# Designing a minibinder against sperm flagellar protein 1

This site on sperm flagellar protein 1 from Archelosauria posed a problem of mixed chemistry. Lysines and glutamates lay close together, interspersed with prolines, valines and a methionine, so a binder had to cover nonpolar patches while accommodating charges of both signs. All structures and binding outcomes below came from a predictive model, and none was measured experimentally.

Target sequence, possibly a single domain: MANGELDEESLQELYSWVDAVPLSRPKKNITRDFSDGVLAAEVVKFYFPKMVEMHNYVPANSTQQKLSNWGHLNRKVLNKLNFSIPEDLIRKIVQCTPGMVELVLLPLRQKIEEKQKQSKVASGTYQVSGARGTAGGSDGQTLSQRVRGG

Starting binder, 63 residues: NPSREELERMIEELKRRLDELDRRIHEVEDNGGGDEEELERLMREYWAYYKRLIALHFELQAQ

Co-folded model of the target and the binder:
Amino acid sequence: MANGELDEESLQELYSWVDAVPLSRPKKNITRDFSDGVLAAEVVKFYFPKMVEMHNYVPANSTQQKLSNWGHLNRKVLNKLNFSIPEDLIRKIVQCTPGMVELVLLPLRQKIEEKQKQSKVASGTYQVSGARGTAGGSDGQTLSQRVRGG
Amino acid sequence: NPSREELERMIEELKRRLDELDRRIHEVEDNGGGDEEELERLMREYWAYYKRLIALHFELQAQ
Repeated sequence: MANGELDEESLQELYSWVDAVPLSRPKKNITRDFSDGVLAAEVVKFYFPKMVEMHNYVPANSTQQKLSNWGHLNRKVLNKLNFSIPEDLIRKIVQCTPGMVELVLLPLRQKIEEKQKQSKVASGTYQVSGARGTAGGSDGQTLSQRVRGG
Repeated sequence: NPSREELERMIEELKRRLDELDRRIHEVEDNGGGDEEELERLMREYWAYYKRLIALHFELQAQ
């Protein structure tokens, strides 16, 4: 546990959490599907609608556009959640290096949950998880049962 | 079959629609979230336009 957040239970919890978010694209391979940064932006938009303007992110197959998406997300969104991704890690994610995107999604989940807890206290309610009922995302796709591939 | 120019025009129009919805979302959330039904309606509309935008981006990339 002290050597990073890579234990199997933590990863299964992460995948279940990601599966619960209605995204615009199927969630078949987390390494490839998240490599362009757009799905990560959608996750934040789902929980915090004011924090993200989705038109700033372009679905991408090219390395340059993927780097642009992650850079914009890092500067405009993740900064507001009090973390940032090193450029070296972004390059590995864009190249679909297995395991690298989880190093972003794990702390992203933590920061989202921390912010949700602050919001619940301010509203006077206690809800642990759940999204606003906002998106008509894709159905029937899961990551919690899949072997990671790249 | 829309041309590249037509796809780009449609993309720009959808971006304008999303910008307007983002402004309304900011207003609702800045009021302390008291109108949660309105936020839900705005987000449903937002995702509908956004899914169209994503589809157009993929169509443009296929050209």

The binder met the site with two helices. Helix 1 ran past target H55, E53, K45 and K50, while helix 2 laid mostly aromatic side chains along target E42, K45, M54 and P59. A script chose the replacements and applied them to the parent, the best design up to that point. Replacements were carried forward only when a design became the new parent. Residues not marked as the target's are the binder's.

## Design 1: L14Y+H26K+K51R

H26, on helix 1, lay against target K50 and hydrogen-bonded to its backbone and to target E53. L14 and K51 had no steady target contacts. The combination was expected to reduce affinity sharply. K26 only grazed target K50, and Y14 and R51 found no partners. Trading hydrogen bonds for a positive charge beside a lysine was a plausible cause.

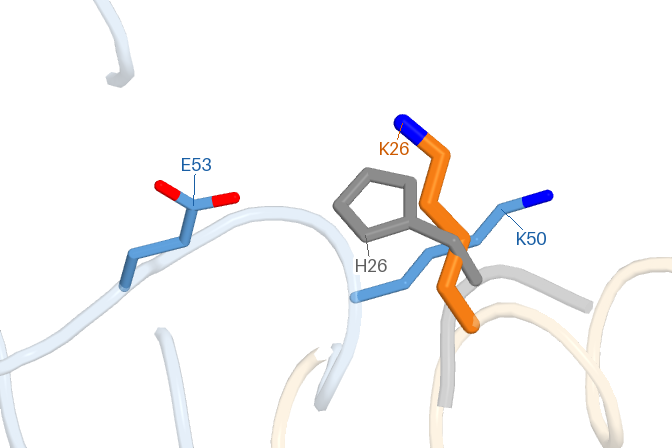
H26K near target K50 and E53, with the old side chain gray, the new one orange and target residues blue. Here and below, any dashes link polar atoms that lie close in one sampled model; the text follows the consensus of the predictions, so the two can differ.

## Design 2: D30E+E40Q

D30, on helix 1, formed a salt bridge with target K50, whereas E40, on helix 2, had no lasting contact. A large loss of affinity was predicted, and the model could not place the binder reliably. The longer acid may have suited the bridge less well, but that hardly explained so large an effect.

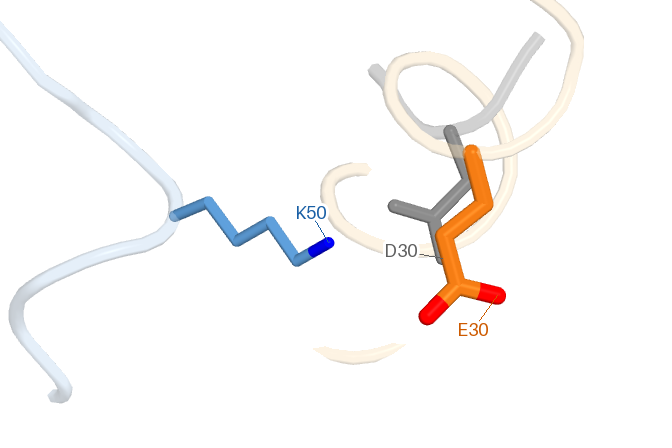
D30E beside target K50.

## Design 3: H26D+Q61M

H26 bridged target K50 and E53, and Q61, at the end of helix 2, hydrogen-bonded to the backbone of target P59. This pair was expected to reduce affinity greatly. D26 still touched target K50, M61 rested on target P59 and A60, and Y50 gained contact with target S24. Neither new residue kept the old hydrogen bonds, which may have been costly in this parent.

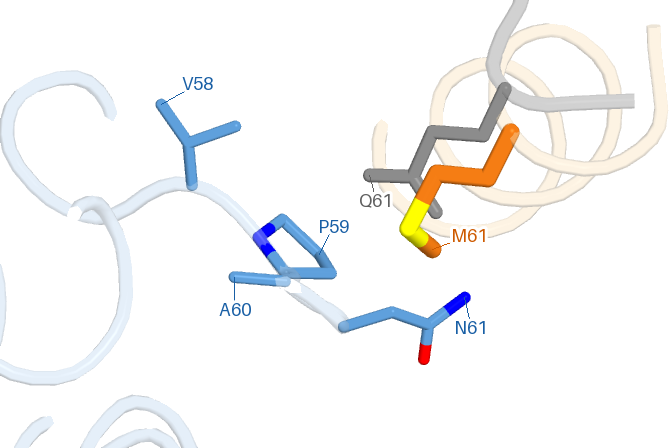
Q61M with target V58, P59, A60 and N61.

## Design 4: H26Q+L39Y+Y50K

Alongside H26 and the noncontacting L39, this design replaced Y50 on helix 2, which hydrogen-bonded to target E42 and lay against it and target M54. Predicted affinity fell steeply, and no dependable complex emerged. Lysine could in principle pair with the glutamate, but would probably cover the methionine less well than a ring.

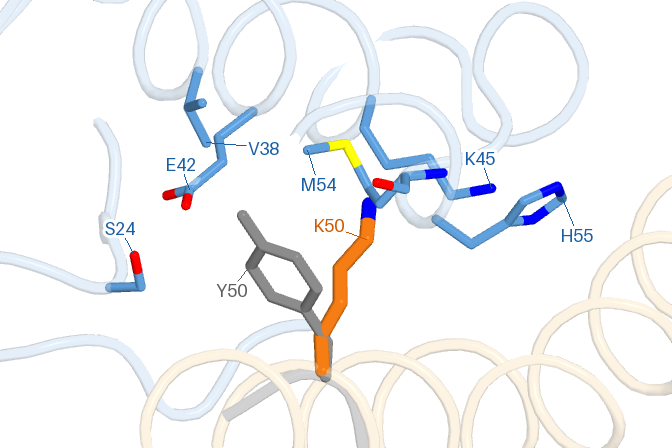
Y50K overlaid on the parent's pose, near target E42, K45 and M54.

## Design 5: E29L+L39F

E29, on helix 1, touched target K50 and hydrogen-bonded to its backbone, while L39 had no steady partner. The replacements were expected to reduce affinity severely. The binding arrangement became uncertain, perhaps because a leucine side chain can neither form hydrogen bonds nor complement a lysine's charge.

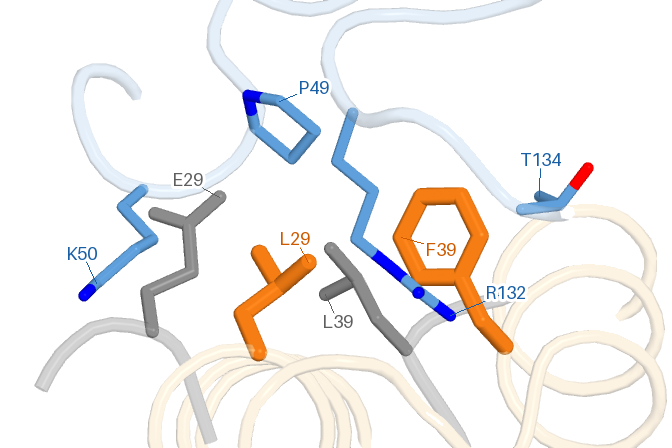
E29L+L39F with target P49, K50, R132 and T134.

## Design 6: D22N+E40D+Y46L

D22, on helix 1, formed a salt bridge with target K45 and touched target E53. Y46, on helix 2, covered target K45 and M54 and hydrogen-bonded to the latter's backbone. E40 made no stable contact. Much lower affinity was expected, and the binder's position was unresolved. Removing both an acid and a ring around target K45 offered a likely reason.

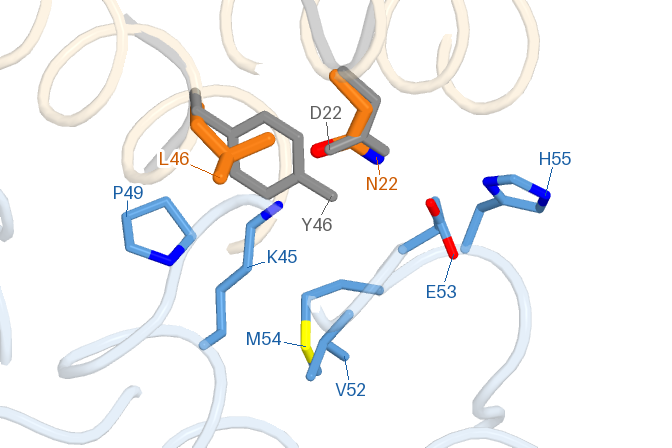
D22N+Y46L overlaid on the parent's pose, near target K45, E53 and M54.

## Design 7: R44T+Y50K+Q61M

All these positions lay on helix 2: R44 without a steady partner, Y50 against target E42 and M54, and Q61 bonded to the backbone of target P59. The model forecast a major drop in affinity and gave no trustworthy placement. Y50K, shared with design 4, was the leading suspect, though it was never tested alone.

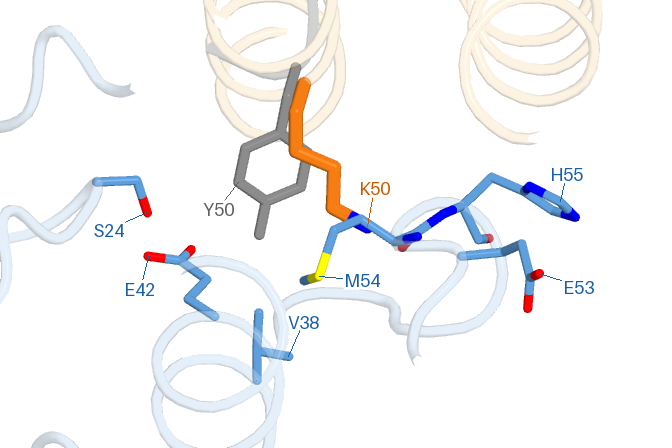
Y50K overlaid on the parent's pose, near target V38, E42 and M54.

## Design 8: D35N+I54Q+Q61M

D35 sat in the loop between the helices, with no lasting target contact. I54, on helix 2, leaned on target P59, whose backbone bonded to Q61. These replacements were expected to enhance affinity, and this design became the parent.

Q54 kept the proline contact, M61 stretched across target P59, A60 and N61, and N35 stayed unengaged. A flexible, nonpolar methionine plausibly suited this target loop. Q61M had also appeared in designs 3 and 7, however, and could not be credited alone.

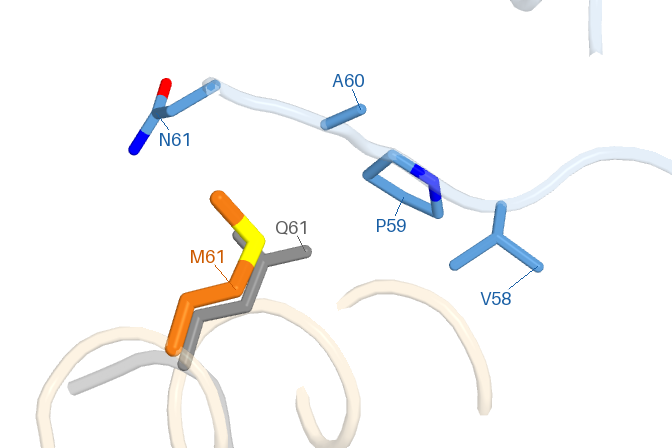
Q61M along target V58, P59, A60 and N61.

## Design 9: D22L+Q54S

In the new parent, D22 still paired with target K45, and Q54 touched target P59. Replacing both was expected to reduce affinity drastically, and left the complex poorly defined. Leucine could not form the salt bridge, and serine may have been too short to reach the proline.

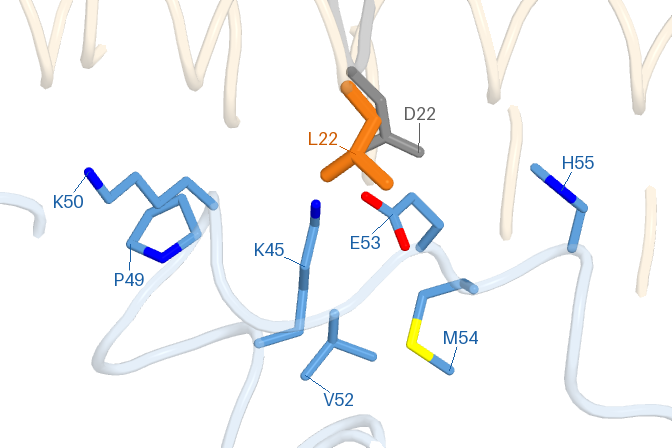
D22L overlaid on the parent's pose, near target K45, P49 and E53.

## Design 10: E29D+N35D+M43A

E29 touched target P49 and K50 and bonded to the lysine's backbone. M43, on helix 2, rested against target K45 and P49, and loop residue N35 had no partner. The prediction was for reduced affinity. None of the new residues held a steady contact, and W47 lost target K45, although the backbone of V28 gained a hydrogen bond to target K50. The shortened side chains at 29 and 43 probably lacked the necessary reach.

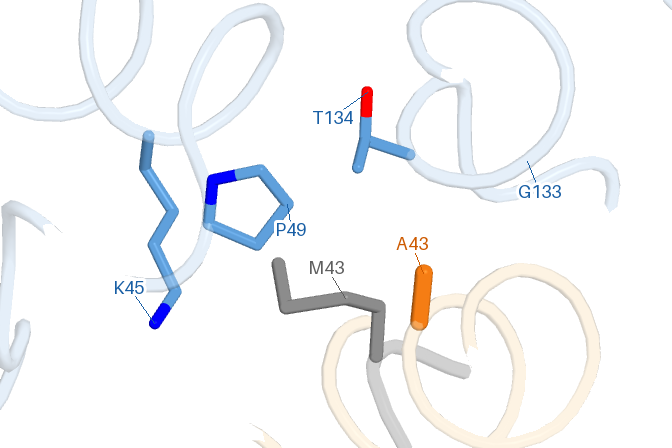
M43A near target K45 and P49.

## Design 11: D30R+Y50F

D30 supplied the salt bridge to target K50, and Y50 the hydrogen bond to target E42. Affinity was expected to decline substantially. The binder shifted, R30 found no partner, and H26 and E29 lost their hydrogen bonds to target E53 and K50, respectively. D22 came close to the like-charged target E53. F50 still lay against target E42 and M54 and added target S24, so the charge reversal facing target K50 seemed the likelier cause.

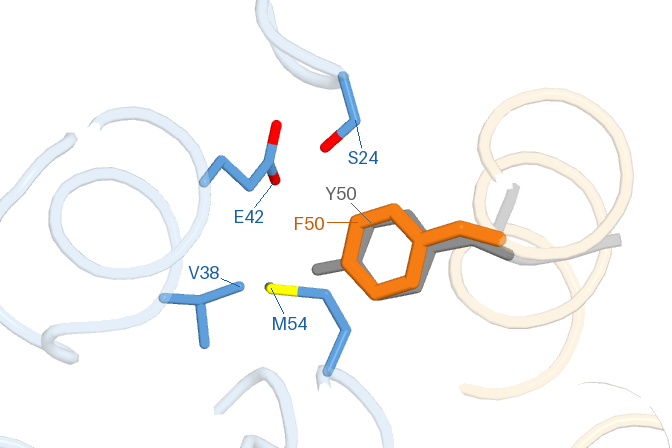
Y50F with target S24, V38, E42 and M54.

## Design 12: D22S+E36L+M61L

D22 paired with target K45, M61 spanned target P59 through N61, and E36, on helix 2, had no steady contact. Together, the replacements were expected to reduce affinity heavily.

S22 hydrogen-bonded to target E53 in place of the salt bridge, L61 only brushed the target loop, and L36 remained unengaged. The binder moved, bringing L53 to target H55 and Q54 to target S24. Meanwhile I25 lost target P49, and H26 and E29 lost hydrogen bonds. Loosening both helices at once may have allowed the slip.

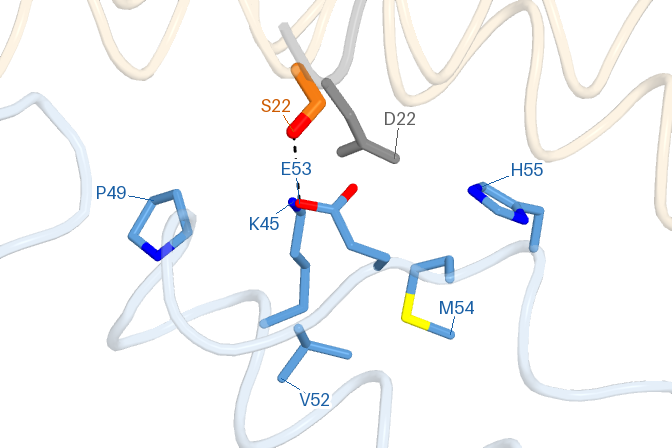
D22S near target K45, E53 and M54.

## Design 13: E29S+D30E

Both original acids engaged target K50, E29 through its backbone and D30 through its charge. Here the model predicted weaker binding. E30 preserved the salt bridge, but S29 scarcely reached the lysine and the binder shifted. As in design 10, a shorter residue at 29 seemed unable to keep the backbone bond, though D30E may also have contributed.

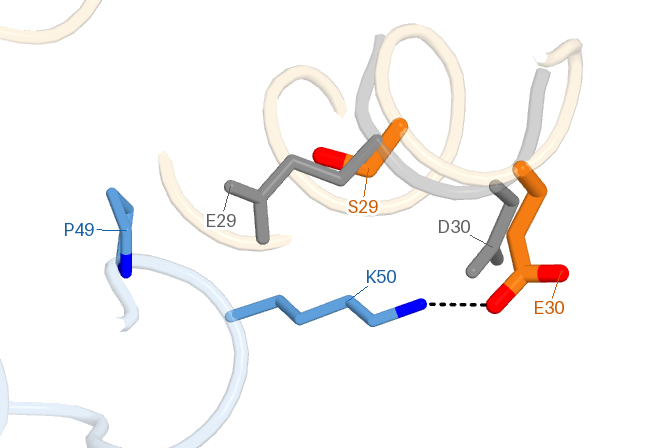
E29S+D30E beside target P49 and K50.

## Design 14: K15A+W47Y+Y50F

K15, on helix 1, touched target H55. On helix 2, W47 covered target E42 and K45, next to Y50 on target E42 and M54. A steep reduction in affinity was expected, with no reliable binding geometry. The smaller ring at 47 and the truncation at 15 may each have removed useful contact surface.

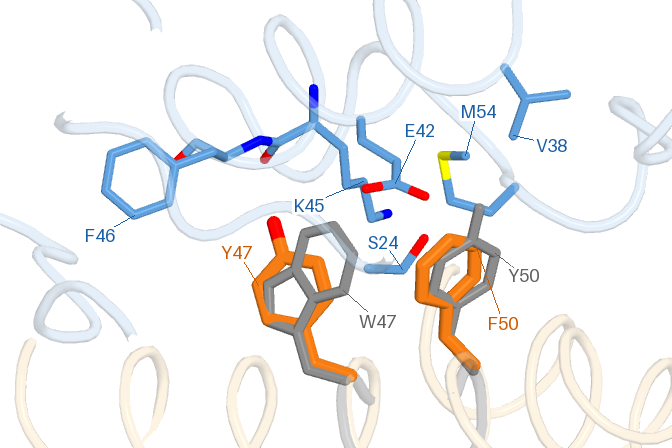
W47Y+Y50F overlaid on the parent's pose, near target E42, K45 and M54.

## Design 15: Y46F+W47F+M61H

Y46 and W47 flanked target K45, with Y46 also bonded to the backbone of target M54, while M61 lay along target P59 through N61. This set was expected to reduce affinity markedly, and the model settled on no credible complex. Aromatic character alone was apparently insufficient, since phenylalanine lacks tyrosine's hydroxyl and tryptophan's breadth. The share due to M61H was unknown.

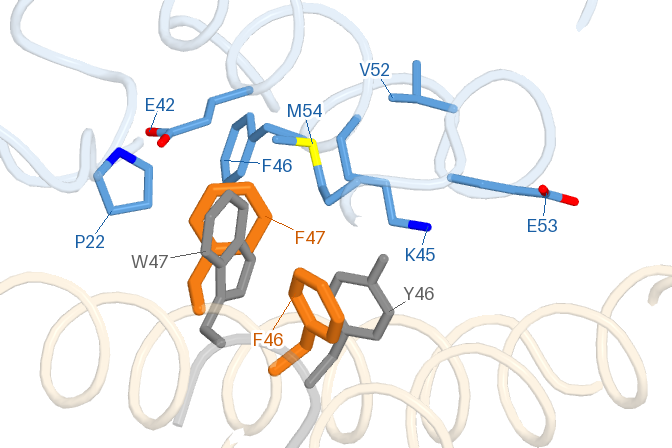
Y46F+W47F near target E42, K45 and M54.

## Design 16: L14Y+D19R

Both positions lay on helix 1, where L14 had no steady target contact and D19 by now only skimmed target H55. The pair was expected to enhance affinity and was carried forward in a new parent.

R19 settled against target H55, plausibly because its long side chain and flat guanidinium group could lie along the ring. Y14 made no steady contact, although an indirect contribution remained possible. The predicted gain came even though H26 lost its bond to target E53 and D22 sat close to that like charge.

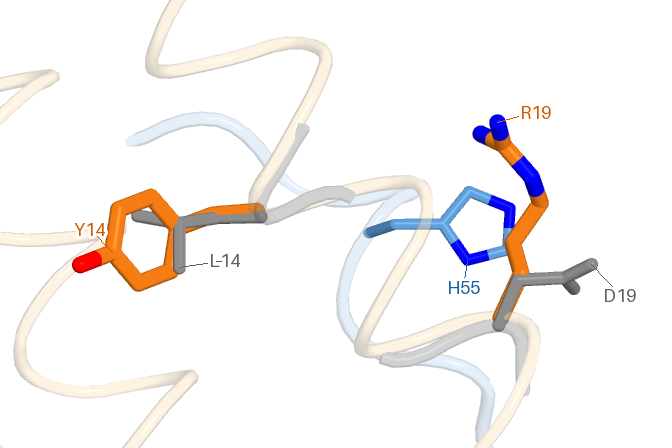
L14Y+D19R with target H55.

## Design 17: E8K+H26D+H57Y

E8, on helix 1, had no target partner. H26 still touched target K50 and bonded to its backbone, and H57, on helix 2, lay against target V58 and P59. Affinity was expected to stay about the same, and the parent was kept.

Y57 preserved the histidine's contacts, and K8 made none. D26 touched target K50 but approached the negative target E53, and the backbone bonds from positions 26 and 29 disappeared. H26D may have cost less than in design 3 because this parent already lacked the bond to target E53.

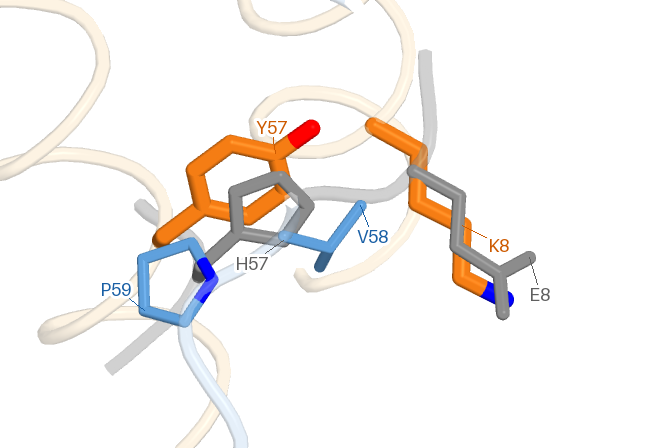
E8K+H57Y with target V58 and P59.

## Design 18: H26Q+Y50F+K51R

H26 engaged target K50, Y50 engaged target E42 and M54, and K51 had no steady contact. The model anticipated little change in affinity, so the parent stood. Q26 disengaged, F50 touched target S24, E42 and M54, and R51 grazed target S24. E29 gained target P49, while M61 lost target P59. In this setting, a ring at 50 appeared sufficient without its hydroxyl.

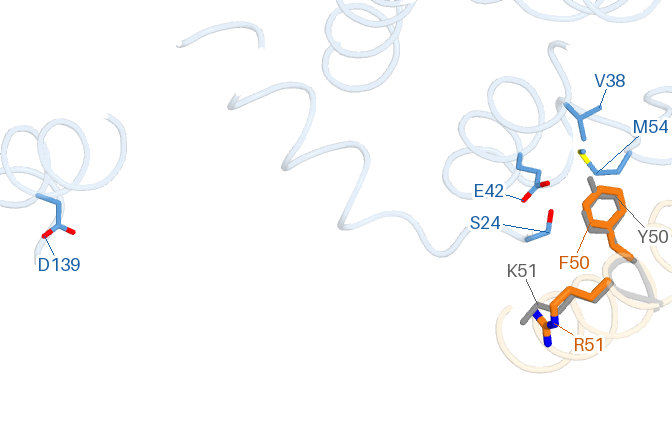
Y50F+K51R near target S24, E42 and M54.

## Design 19: D22F+M43E+W47L

D22 paired with target K45 beside target E53, M43 covered target K45 and P49, and W47 touched target E42. The replacements were expected to reduce affinity profoundly, and the binder could not be positioned with confidence. Losing the salt bridge and much of the neighboring nonpolar surface together was the probable reason.

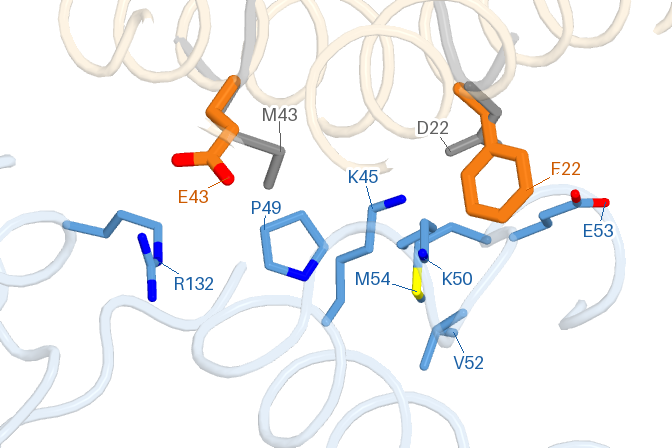
D22F+M43E overlaid on the parent's pose, near target K45, P49 and E53.

## The final design and what the target wants

Design 16 was the best overall, carrying L14Y+D19R+D35N+I54Q+Q61M relative to the start. It was expected to enhance affinity over the starting binder, and its interface was modelled with confidence.

Final sequence: NPSREELERMIEEYKRRLRELDRRIHEVEDNGGGNEEELERLMREYWAYYKRLQALHFELMAQ

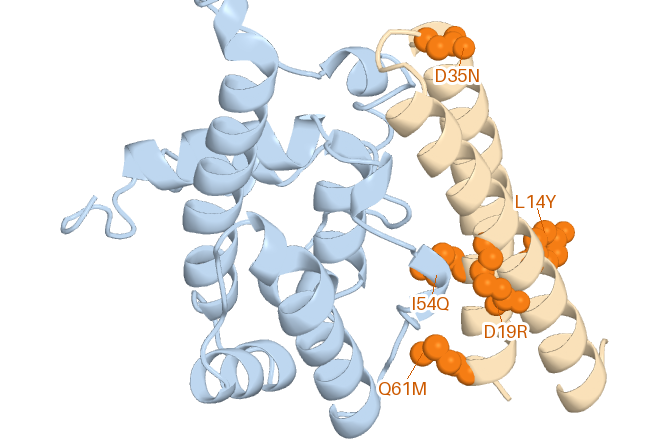
The final complex, with the target pale blue, the binder pale orange and side chains that differ from the start as orange spheres.

On helix 1, the predictions favored acids facing the target's lysines: aspartate at 22 for target K45, and glutamate at 29 with aspartate at 30 for target K50. They also favored long side chains, K15 and R19, beside target H55. Position 26 tolerated aspartate or glutamine only in the last parent.

On helix 2, they favored broad coverage of target E42, K45, P49 and M54 by M43, Y46, W47 and a ring at 50. Around target P59, the favored set was Q54, histidine or tyrosine at 57, the untested F58 and a flexible methionine at 61.

The predictions argued against removing the charge at 22, placing positive residues opposite target K50, shortening 29 or 43, shrinking the rings at 46 and 47, and putting lysine at 50. Every design combined several replacements, so these preferences remained inferences about individual positions.